# Design review: a nanobody against a Roseobacteraceae DUF2147 protein

The starting design is a 121-residue nanobody (VHH) that sits across a helix and a neighbouring strand of a DUF2147 domain-containing protein from Roseobacteraceae. All structures here are computed, so every effect on binding is a prediction, not a measurement.

Target sequence: MIKTTAIIATALTLGLGATPAMAGDAAWTYSDGMKLKIKCRSGGCKVTAKKPGGSWVVVEEGKGGNENFQVLEAKYKKVKPAF

Starting nanobody: QVQLQESGGGLVQPGGSLRLSCAASGRISSNAYNSWFRQAPGKEREFVAVAIWSLGEIFYADSVQGRFTVSRDDAKNTVYLQMNSLKPEDTAVYYCAILEFSRRTSGVDYWGQGTQVTVSS

Computed backbone of the complex, before any changes:
Amino acid sequence: MIKTTAIIATALTLGLGATPAMAGDAAWTYSDGMKLKIKCRSGGCKVTAKKPGGSWVVVEEGKGGNENFQVLEAKYKKVKPAF
Amino acid sequence: QVQLQESGGGLVQPGGSLRLSCAASGRISSNAYNSWFRQAPGKEREFVAVAIWSLGEIFYADSVQGRFTVSRDDAKNTVYLQMNSLKPEDTAVYYCAILEFSRRTSGVDYWGQGTQVTVSS
């Protein structure tokens, strides 16, 4: 059983570069091992996912902002991307 | 372009119900998400619900799950938010929005003007 805590916090991605954390970041792992990341800044939101053993794929993107972040987070907490 | 108009807000006692309407004019993209947000005085605007009709899925904030229901009337191009078991904490200006997402770049957001809901004991 793999437990992944989805932290709804402005998580800074400092280890990946100088990325502002103003809009929001989220990441978690689904029960089958697929990983998902949401990264939103004022300029845009991007959702990426990785199947177990696979590569990261962009599955959705749109306008930035906190409202768009909240909608994407609510969606992908319930709906695993298909690709 | 799309214009949105909310209606149905008002004053209600705790435990009461209201139904908000969001009438849309103009063409709505199949990629659009019908969303509801609310903003209480002194707080940031917060997510309430989103309907993704292409998926047949509706998602709610935890604070309203089980009390609020989203529905639509396609003939009237109108989305509804049925709010039951209202609490004083639900007092806010409620906004409907159409958020568009794309695999290319930016989508377009459309927002209504808001409707006041006041739950007063």
């Amino acid at each position: 059983m793999i437990k992944t805590t989805a932290i709804i916090a402005t998580a800074l991605t400092l280890g990946l570069g100088a990325t502002p954390a103003m809009a929001g970041d989220a990441a978690w792992t689904y029960s089958d091992g697929m990983k998902l990341k949401i990264k939103c800044r004022s300029g845009g939101c991007k959702v990426t996912a990785k199947k177990p053993g696979g590569s990261w794929v962009v599955v959705e993107e749109g306008k930035g902002g906190n409202e768009n972040f909240q909608v994407l987070e609510a969606k992908y907490k319930k709906v695993k991307p298909a690709f | 372009q799309v214009q949105l108009q909310e209606s149905g807000g008002g004053l209600v006692q705790p435990g009461g119900s209201l139904r908000l309407s969001c009438a849309a004019s103009g063409r709505i993209s199949s990629n659009a998400y019908n969303s509801w947000f609310r903003q209480a005085p002194g707080k940031e605007r917060e997510f309430v619900a989103v309907a993704i009709w292409s998926l047949g899925e509706i998602f709610y904030a935890d604070s309203v799950q089980g009390r609020f229901t989203v529905s639509r009337d396609d003939a009237k191009n109108t989305v509804y938010l049925q709010m039951n078991s209202l609490k004083p904490e639900d007092t806010a200006v409620y906004y409907c929005a159409i958020l568009e997402f794309s695999r290319r770049t930016s989508g377009v957001d459309y927002w209504g003007q808001g409707t006041q809901v006041t739950v007063s004991s």

Numbering runs sequentially along each chain, without an antibody scheme. On the helix, target Val71 is surrounded by the binder's Tyr33, Phe37, Phe47, Val50, Leu99 and Phe101, while target Lys75 lies against binder Tyr33, Ile52 and Phe59. The CDR3 loop reaches the strand, where binder Ser102 forms a backbone hydrogen bond with target Glu61, and binder Asp109 makes a salt bridge to target Lys63.

Each round mutates the reference, meaning the best nanobody so far, and is compared with it.

## Round 1: F101L + S102T

In CDR3, Phe101 rests against target Glu60, Asn68, Val71 and Leu72, and Ser102 pairs its backbone with that of target Glu61. The variant scores about level with the reference, which stays in place.

Leu101 only grazes target Glu60 and Asn68, and Thr102 holds no lasting contact. The contacts do not explain why this thinner interface does as well.

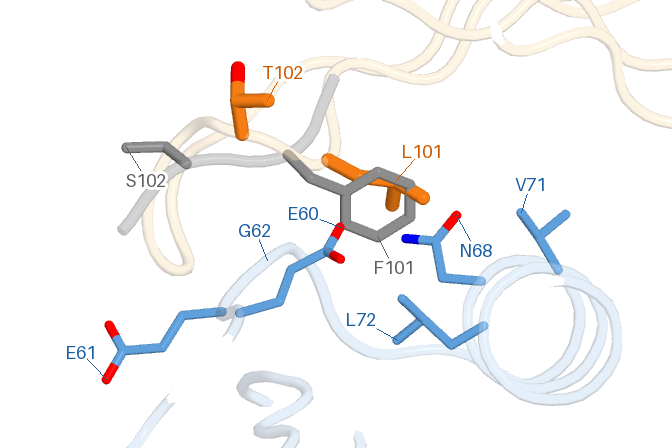
F101L + S102T beside target Glu60, Glu61, Gly62, Asn68, Val71 and Leu72, with old side chains gray, new ones orange and target residues blue. Each close-up shows one of several predicted models, with close polar atoms joined by dashes; the description keeps to bonds found in a majority of the models.

## Round 2: S102F + R103S

Ser102 makes the backbone bond to target Glu61, which its CDR3 neighbour Arg103 only brushes. Predicted binding is essentially unchanged, and neither mutation is kept.

Phe102 loses the bond and skims target Glu61 and Gly62, while Ser103 stays marginal. Binder Arg104 now meets target Glu61, and binder Phe101 leaves target Val71. The gains and losses may roughly cancel.

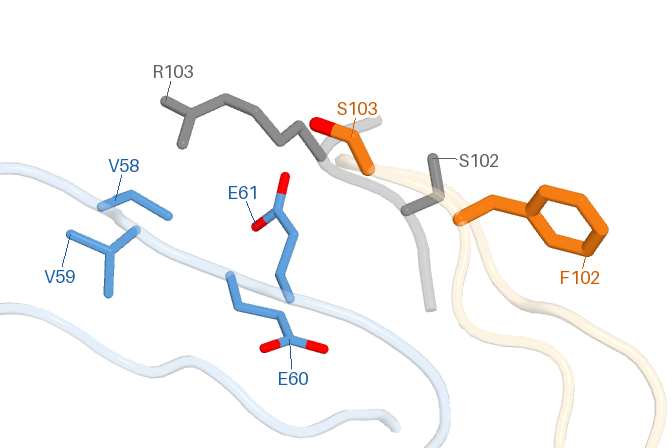
S102F + R103S with target Val58, Val59, Glu60 and Glu61.

## Round 3: F59L + L99F

Phe59 in CDR2 covers target Ala74, Lys75, Lys78 and Val79, whereas Leu99 in CDR3 touches only target Val71. The modelled interface improves, and this variant becomes the reference.

Leu59 keeps the two lysines, and Phe99 spans target Glu67, Asn68 and Val71. Binder Glu57 also reaches target Val79, and binder Phe101 adds target Glu61. The broad ring at 99 plausibly covers the helix more fully than leucine, though either mutation could supply the gain.

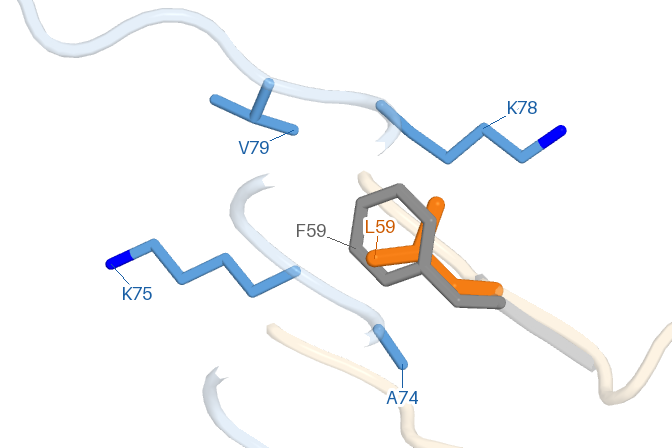
F59L against target Ala74, Lys75, Lys78 and Val79.

## Round 4: Y33P + L55K

Tyr33 in CDR1 hydrogen-bonds to target Glu60 and Lys75 and leans on Val71 and Lys75. Leu55 in CDR2 just reaches target Lys75 and Val79. The pair is predicted to bind worse and is dropped.

Neither new residue holds the target. Binder Phe101 loses target Glu61 and Leu72, and binder Asp109 loses a hydrogen bond to target Asn68, although binder Ser106 gains a backbone bond to target Lys63. Removing tyrosine's ring and hydroxyl is the likelier cause, but a new lysine near target Lys75 may add repulsion.

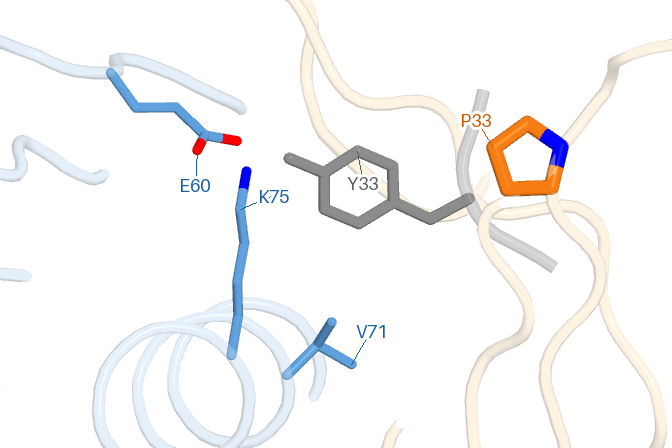
Y33P with target Glu60, Val71 and Lys75.

## Round 5: S102Y + R103P

Ser102 is bonded to target Glu61 through the backbone, with Arg103 lightly touching the same residue. This variant scores above the reference and replaces it.

Tyr102 keeps the bond and Pro103 remains peripheral, so the contacts offer no explanation. Proline restricts the backbone and may help hold CDR3 in a shape suited to the strand, but its effect cannot be separated from tyrosine's.

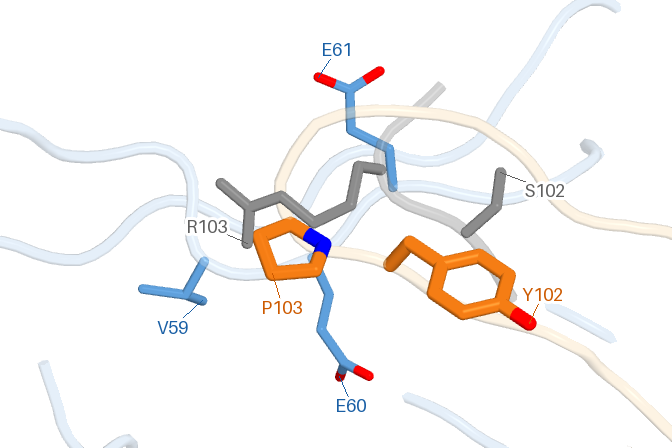
S102Y + R103P alongside target Val59, Glu60 and Glu61.

## Round 6: E57L + F99Y

Glu57 in CDR2 lies against target Val79, and Phe99 at this stage covers target Asn68 and Val71. The modelled interface deteriorates sharply, so the reference stands.

Leu57 scarcely reaches target Val79. Tyr99 hydrogen-bonds to the backbone of target Glu61 and Lys63 and rests on Gly62 and Asn68, leaving Val71. Binder Arg45 gains target Glu67, but binder Leu59 loses target Lys75 and binder Phe101 loses target Glu61 and Asn68. Satisfying the added hydroxyl may pull the ring out of place and disturb its neighbours.

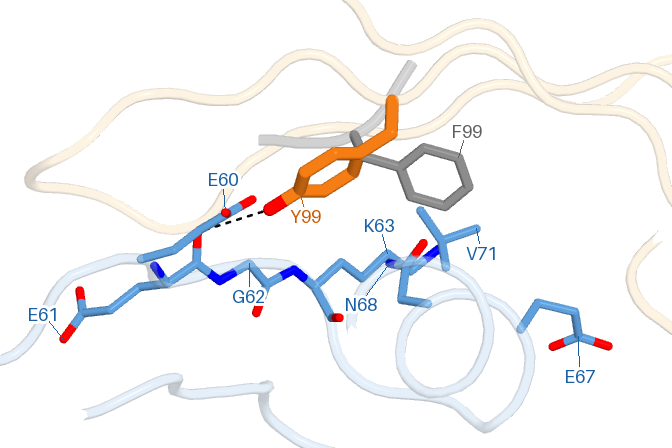
F99Y among target Glu60, Glu61, Gly62, Lys63, Glu67, Asn68 and Val71.

## Round 7: L59Y + F101I

Leu59 touches target Lys75 and Lys78. Phe101 bridges the target's strand (Glu60, Glu61, Gly62) and helix (Asn68, Val71, Leu72). The variant is predicted to bind far worse and is set aside.

It cannot be placed reliably on the target, so its contacts are unknown. Leucine at 101 is tolerated in round 1, which suggests that ring loss alone is not the explanation. Isoleucine's branching near the backbone, the larger Tyr59 or the since-altered loop could each matter.

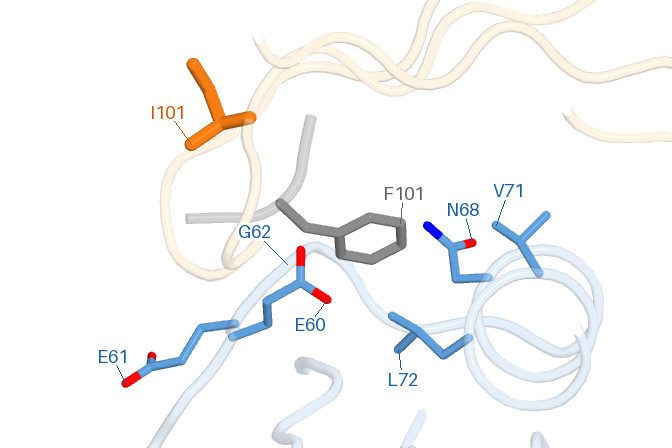
F101I, laid onto the reference's pose, with target Glu60, Glu61, Gly62, Asn68, Val71 and Leu72.

## Round 8: E100D + S106N

Both positions are in CDR3, where Glu100 has no persistent target contact and Ser106 skims target Gly62 and Lys63. The result scores below the reference and is not carried forward.

Neither Asp100 nor Asn106 engages the target, and binder Val50 loses target Val71. An indirect effect through loop shape is possible, but the contacts give little guidance.

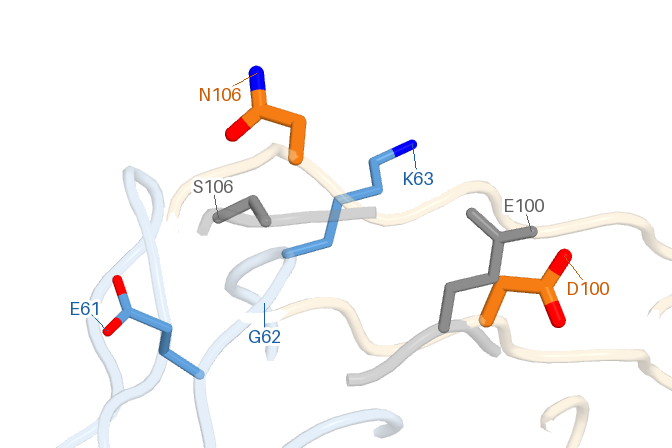
E100D + S106N with target Glu61, Gly62 and Lys63.

## Round 9: E100G + R104S

Glu100 has no stable partner on the target, and Arg104, also in CDR3, only brushes target Glu61. With both replaced, the nanobody is predicted to bind better and becomes the reference.

Neither Gly100 nor Ser104 makes a lasting contact, so direct interactions do not account for the gain. Glycine allows backbone angles that other residues resist, which might help the flanking Phe99 and Phe101 settle. Ser104 could equally contribute.

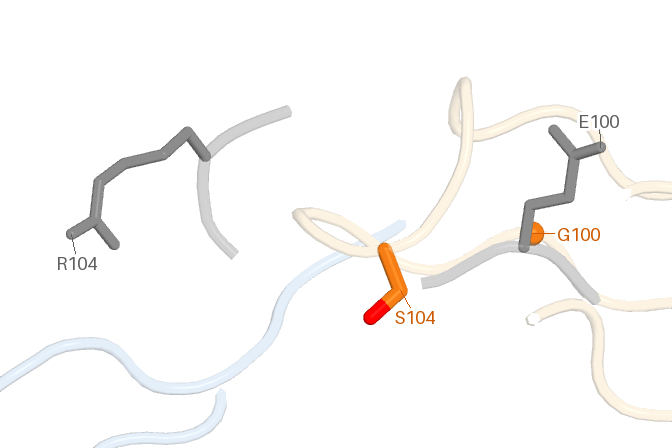
E100G + R104S, with the old binder laid onto the new pose and no target residue close enough to draw.

## Round 10: S35F + Y102H

Ser35 in CDR1 just touches target Val71. Tyr102 now lies against target Glu61 as well as bonding to its backbone. The variant scores far below the reference and is discarded.

No dependable model of the complex emerges. Target Val71 is already closely surrounded, so a phenylalanine at 35 may not fit, although His102 may share the blame.

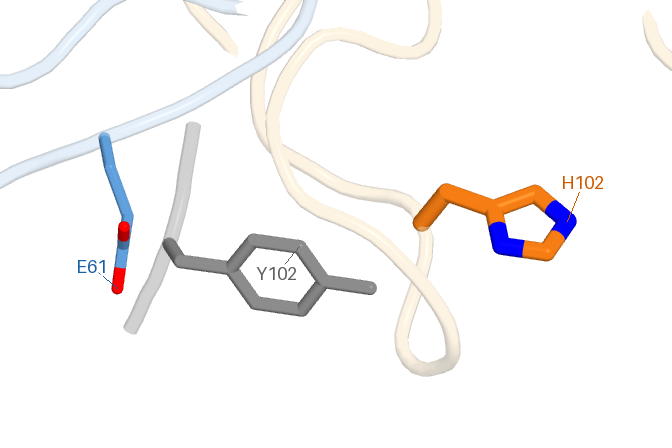
Y102H, laid onto the reference's pose, beside target Glu61.

## Round 11: S35R + D109T

Ser35 borders target Val71, while Asp109 in CDR3 contacts target Lys63 and hydrogen-bonds to target Asn68. Predicted binding is far worse, leaving the reference unchanged.

Again the placement is too uncertain to read contacts from. Arginine would bring bulk and charge into a hydrophobic cluster, and threonine removes a negative charge beside target Lys63. Either could be costly.

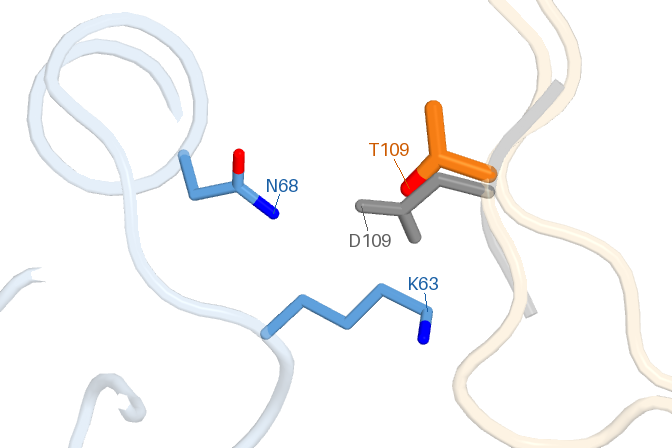
D109T, laid onto the reference's pose, with target Lys63 and Asn68.

## Round 12: F99Q + Y102H

Phe99 covers target Asn68 and Val71, and Tyr102 both bonds to and rests on target Glu61. The modelled interface deteriorates greatly, and both mutations are rejected.

Gln99 hydrogen-bonds to target Asn68 but gives up Val71. His102 retains only the backbone bond, and binder Arg45 loses a salt bridge that the reference makes with target Glu67. As in round 6, a polar bond from 99 seems a poor substitute for phenylalanine's nonpolar fit.

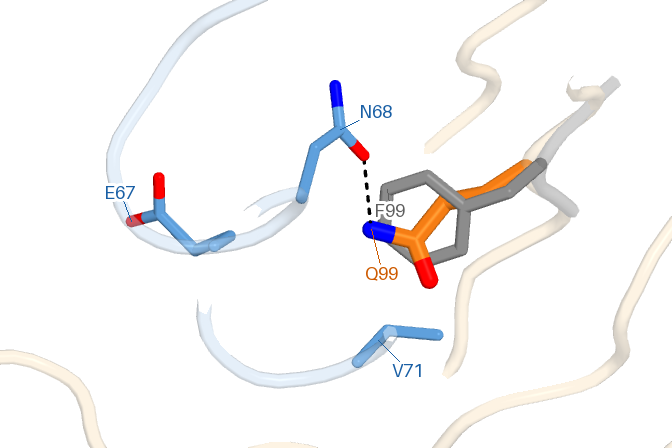
F99Q facing target Glu67, Asn68 and Val71.

## Round 13: F99Y + Y102W

The same two residues change: Phe99, over target Asn68 and Val71, and Tyr102, paired with target Glu61. This combination scores far below the reference and is not kept.

The nanobody shifts on the target. Tyr99 touches target Val71 and hydrogen-bonds to Glu60, while Trp102 disengages. Binder Tyr33 loses its links to target Glu60 and Val71, and binder Phe37 loses target Gln70. New contacts from binder Leu55, Leu59 and Ser106 to target Val79, Ala74 and Glu60, respectively, do not compensate. The two larger side chains may be incompatible with the original seating.

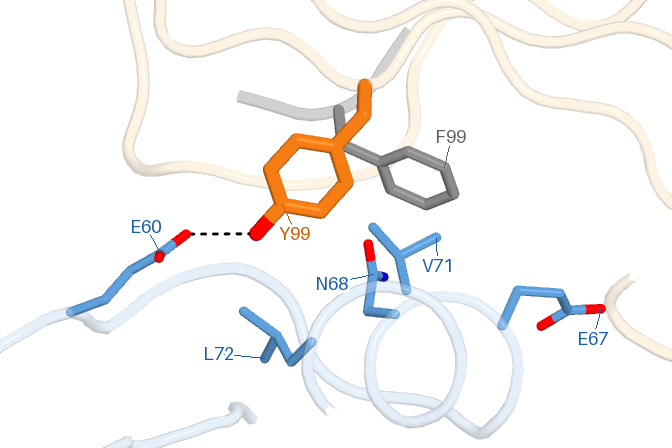
F99Y with target Glu60, Glu67, Asn68, Val71 and Leu72.

## Round 14: Y102D + G107D

Tyr102 holds target Glu61, and Gly107, further along CDR3, grazes target Lys63. The variant is predicted to bind far worse, so the reference remains.

Asp102 loses both the backbone bond and the packing, and Asp107 forms no salt bridge with target Lys63, which it still only grazes. Added negative charge is probably unwelcome near target Glu60 and Glu61, and replacing glycine may also strain the loop.

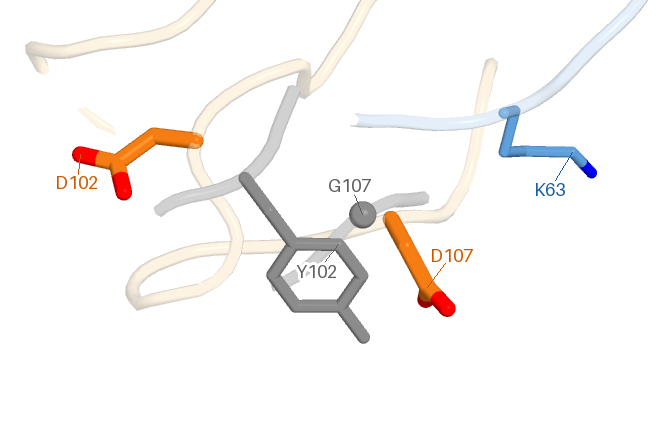
Y102D + G107D with target Lys63, the old binder laid onto the new pose.

## Round 15: L59F + F101H

Leu59 lies along target Lys75 and Lys78, while Phe101 spans the target's strand and helix, including Val71. The modelled interface deteriorates severely, and the pair is dropped.

Phe59 recovers its original reach to target Ala74 and Val79. His101 keeps target Glu60, Gly62 and Leu72 and hydrogen-bonds to Asn68, but loses Glu61 and Val71. Binder Phe37 also leaves target Gln70. A polar ring may suit this partly hydrophobic site poorly, though a cost from Phe59 cannot be excluded.

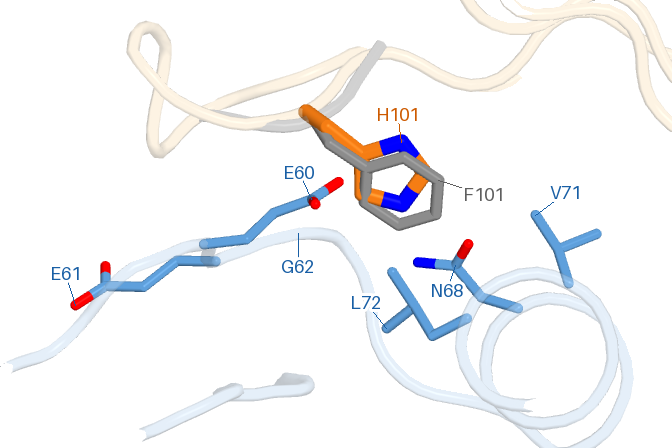
F101H amid target Glu60, Glu61, Gly62, Asn68, Val71 and Leu72.

## Round 16: F99L + Y102S

Phe99, on target Asn68 and Val71, and Tyr102, on target Glu61, both revert to their starting residues. The variant scores below the reference, which is retained.

Leu99 touches only target Val71, Ser102 keeps only the backbone bond, and binder Phe37 loses target Gln70. This suggests that at least one of the two aromatic rings adds useful packing.

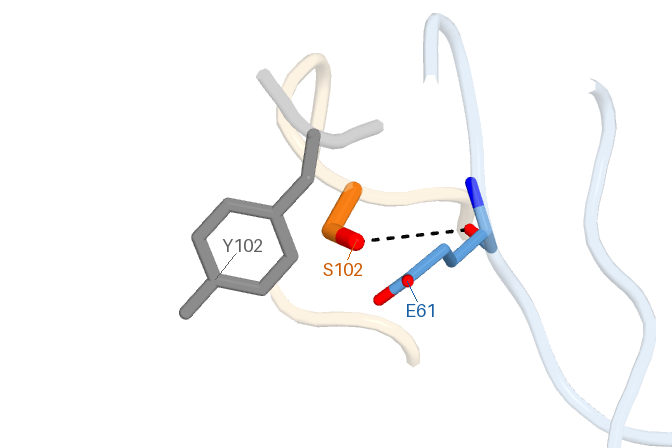
Y102S next to target Glu61.

## Round 17: L55Y + F99L

Leu55 sits at the fringe of target Lys75 and Val79, and Phe99 covers target Asn68 and Val71. Predicted binding is far worse, and neither change is adopted.

Tyr55 makes firmer contact with both its target neighbours, and Leu99 still reaches target Asn68 and Val71. However, binder Phe37 loses target Gln70 and binder Asp109 loses target Lys63. These modest changes do not fully explain so large a drop.

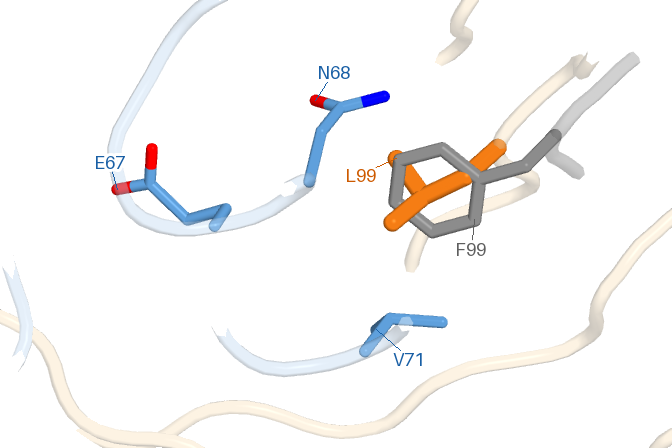
F99L against target Glu67, Asn68 and Val71.

## Round 18: L55Q + F99L

Leu55, lightly touching target Lys75 and Val79, again changes together with Phe99, which rests on target Asn68 and Val71. The variant scores far below the reference and is set aside.

Gln55 only brushes target Lys75, and Leu99 keeps only target Val71. Binder Phe37 loses target Gln70, as in every F99L variant. The repeated decline points toward losing Phe99 as a shared cause, although that mutation is never tested alone.

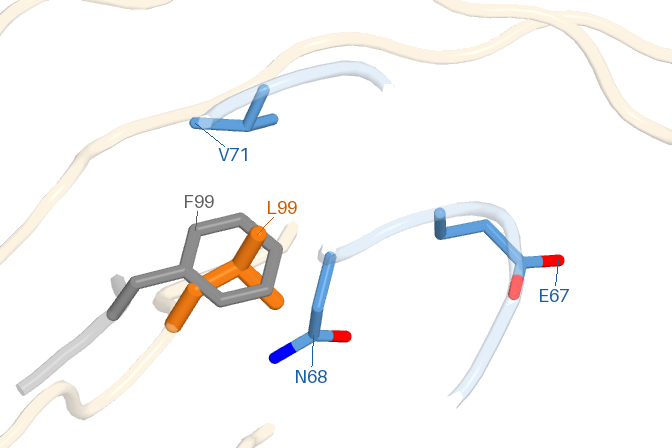
F99L with target Glu67, Asn68 and Val71.

## The final design

The best design is the reference from round 9, carrying F59L + L99F + E100G + S102Y + R103P + R104S. It is predicted to bind far better than the start, with moderate confidence in the modelled interface.

Final nanobody: QVQLQESGGGLVQPGGSLRLSCAASGRISSNAYNSWFRQAPGKEREFVAVAIWSLGEILYADSVQGRFTVSRDDAKNTVYLQMNSLKPEDTAVYYCAIFGFYPSTSGVDYWGQGTQVTVSS

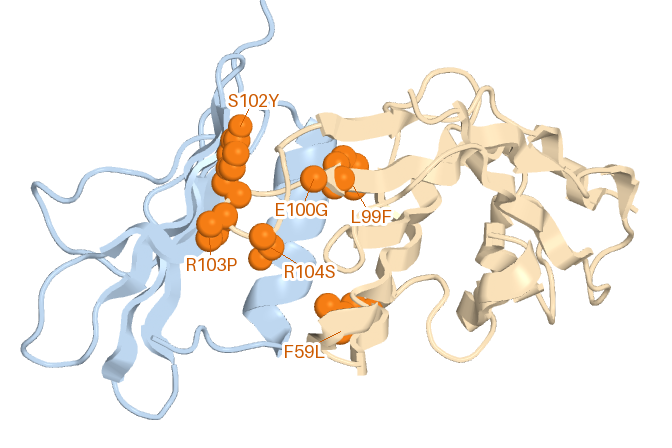
The whole final complex, with the target pale blue, the binder pale orange and side chains that differ from the start as orange spheres.

## What this target wants from a binder

The predictions favor a largely aromatic cover over target Val71, formed by binder Tyr33, Phe37, Phe47, Val50, Phe99 and Phe101. Mutations always come in pairs here, so single-position preferences are inferences. The best supported is phenylalanine at 99, since every variant replacing it with leucine, glutamine or tyrosine scores lower. Position 101 appears to suit phenylalanine, with leucine tolerated in the starting background, and tyrosine at 33 ties target Glu60 to Lys75.

Along the strand, the models favor a backbone bond from binder 102 to target Glu61, best presented by tyrosine in a loop with Gly100, Pro103 and Ser104. Around the edges, binder Ile52 and Leu59 offer aliphatic surfaces to target Lys75, binder Arg45 and Trp111 meet target Glu67, and the acidic binder Asp109 engages target Lys63 and Asn68.

The predictions argue against bulky residues at binder position 35, proline at 33, polar groups at 99 or 101, and added negative charge near the target's strand glutamates. They favor preserving the hydrophobic centre over trading its packing for extra hydrogen bonds.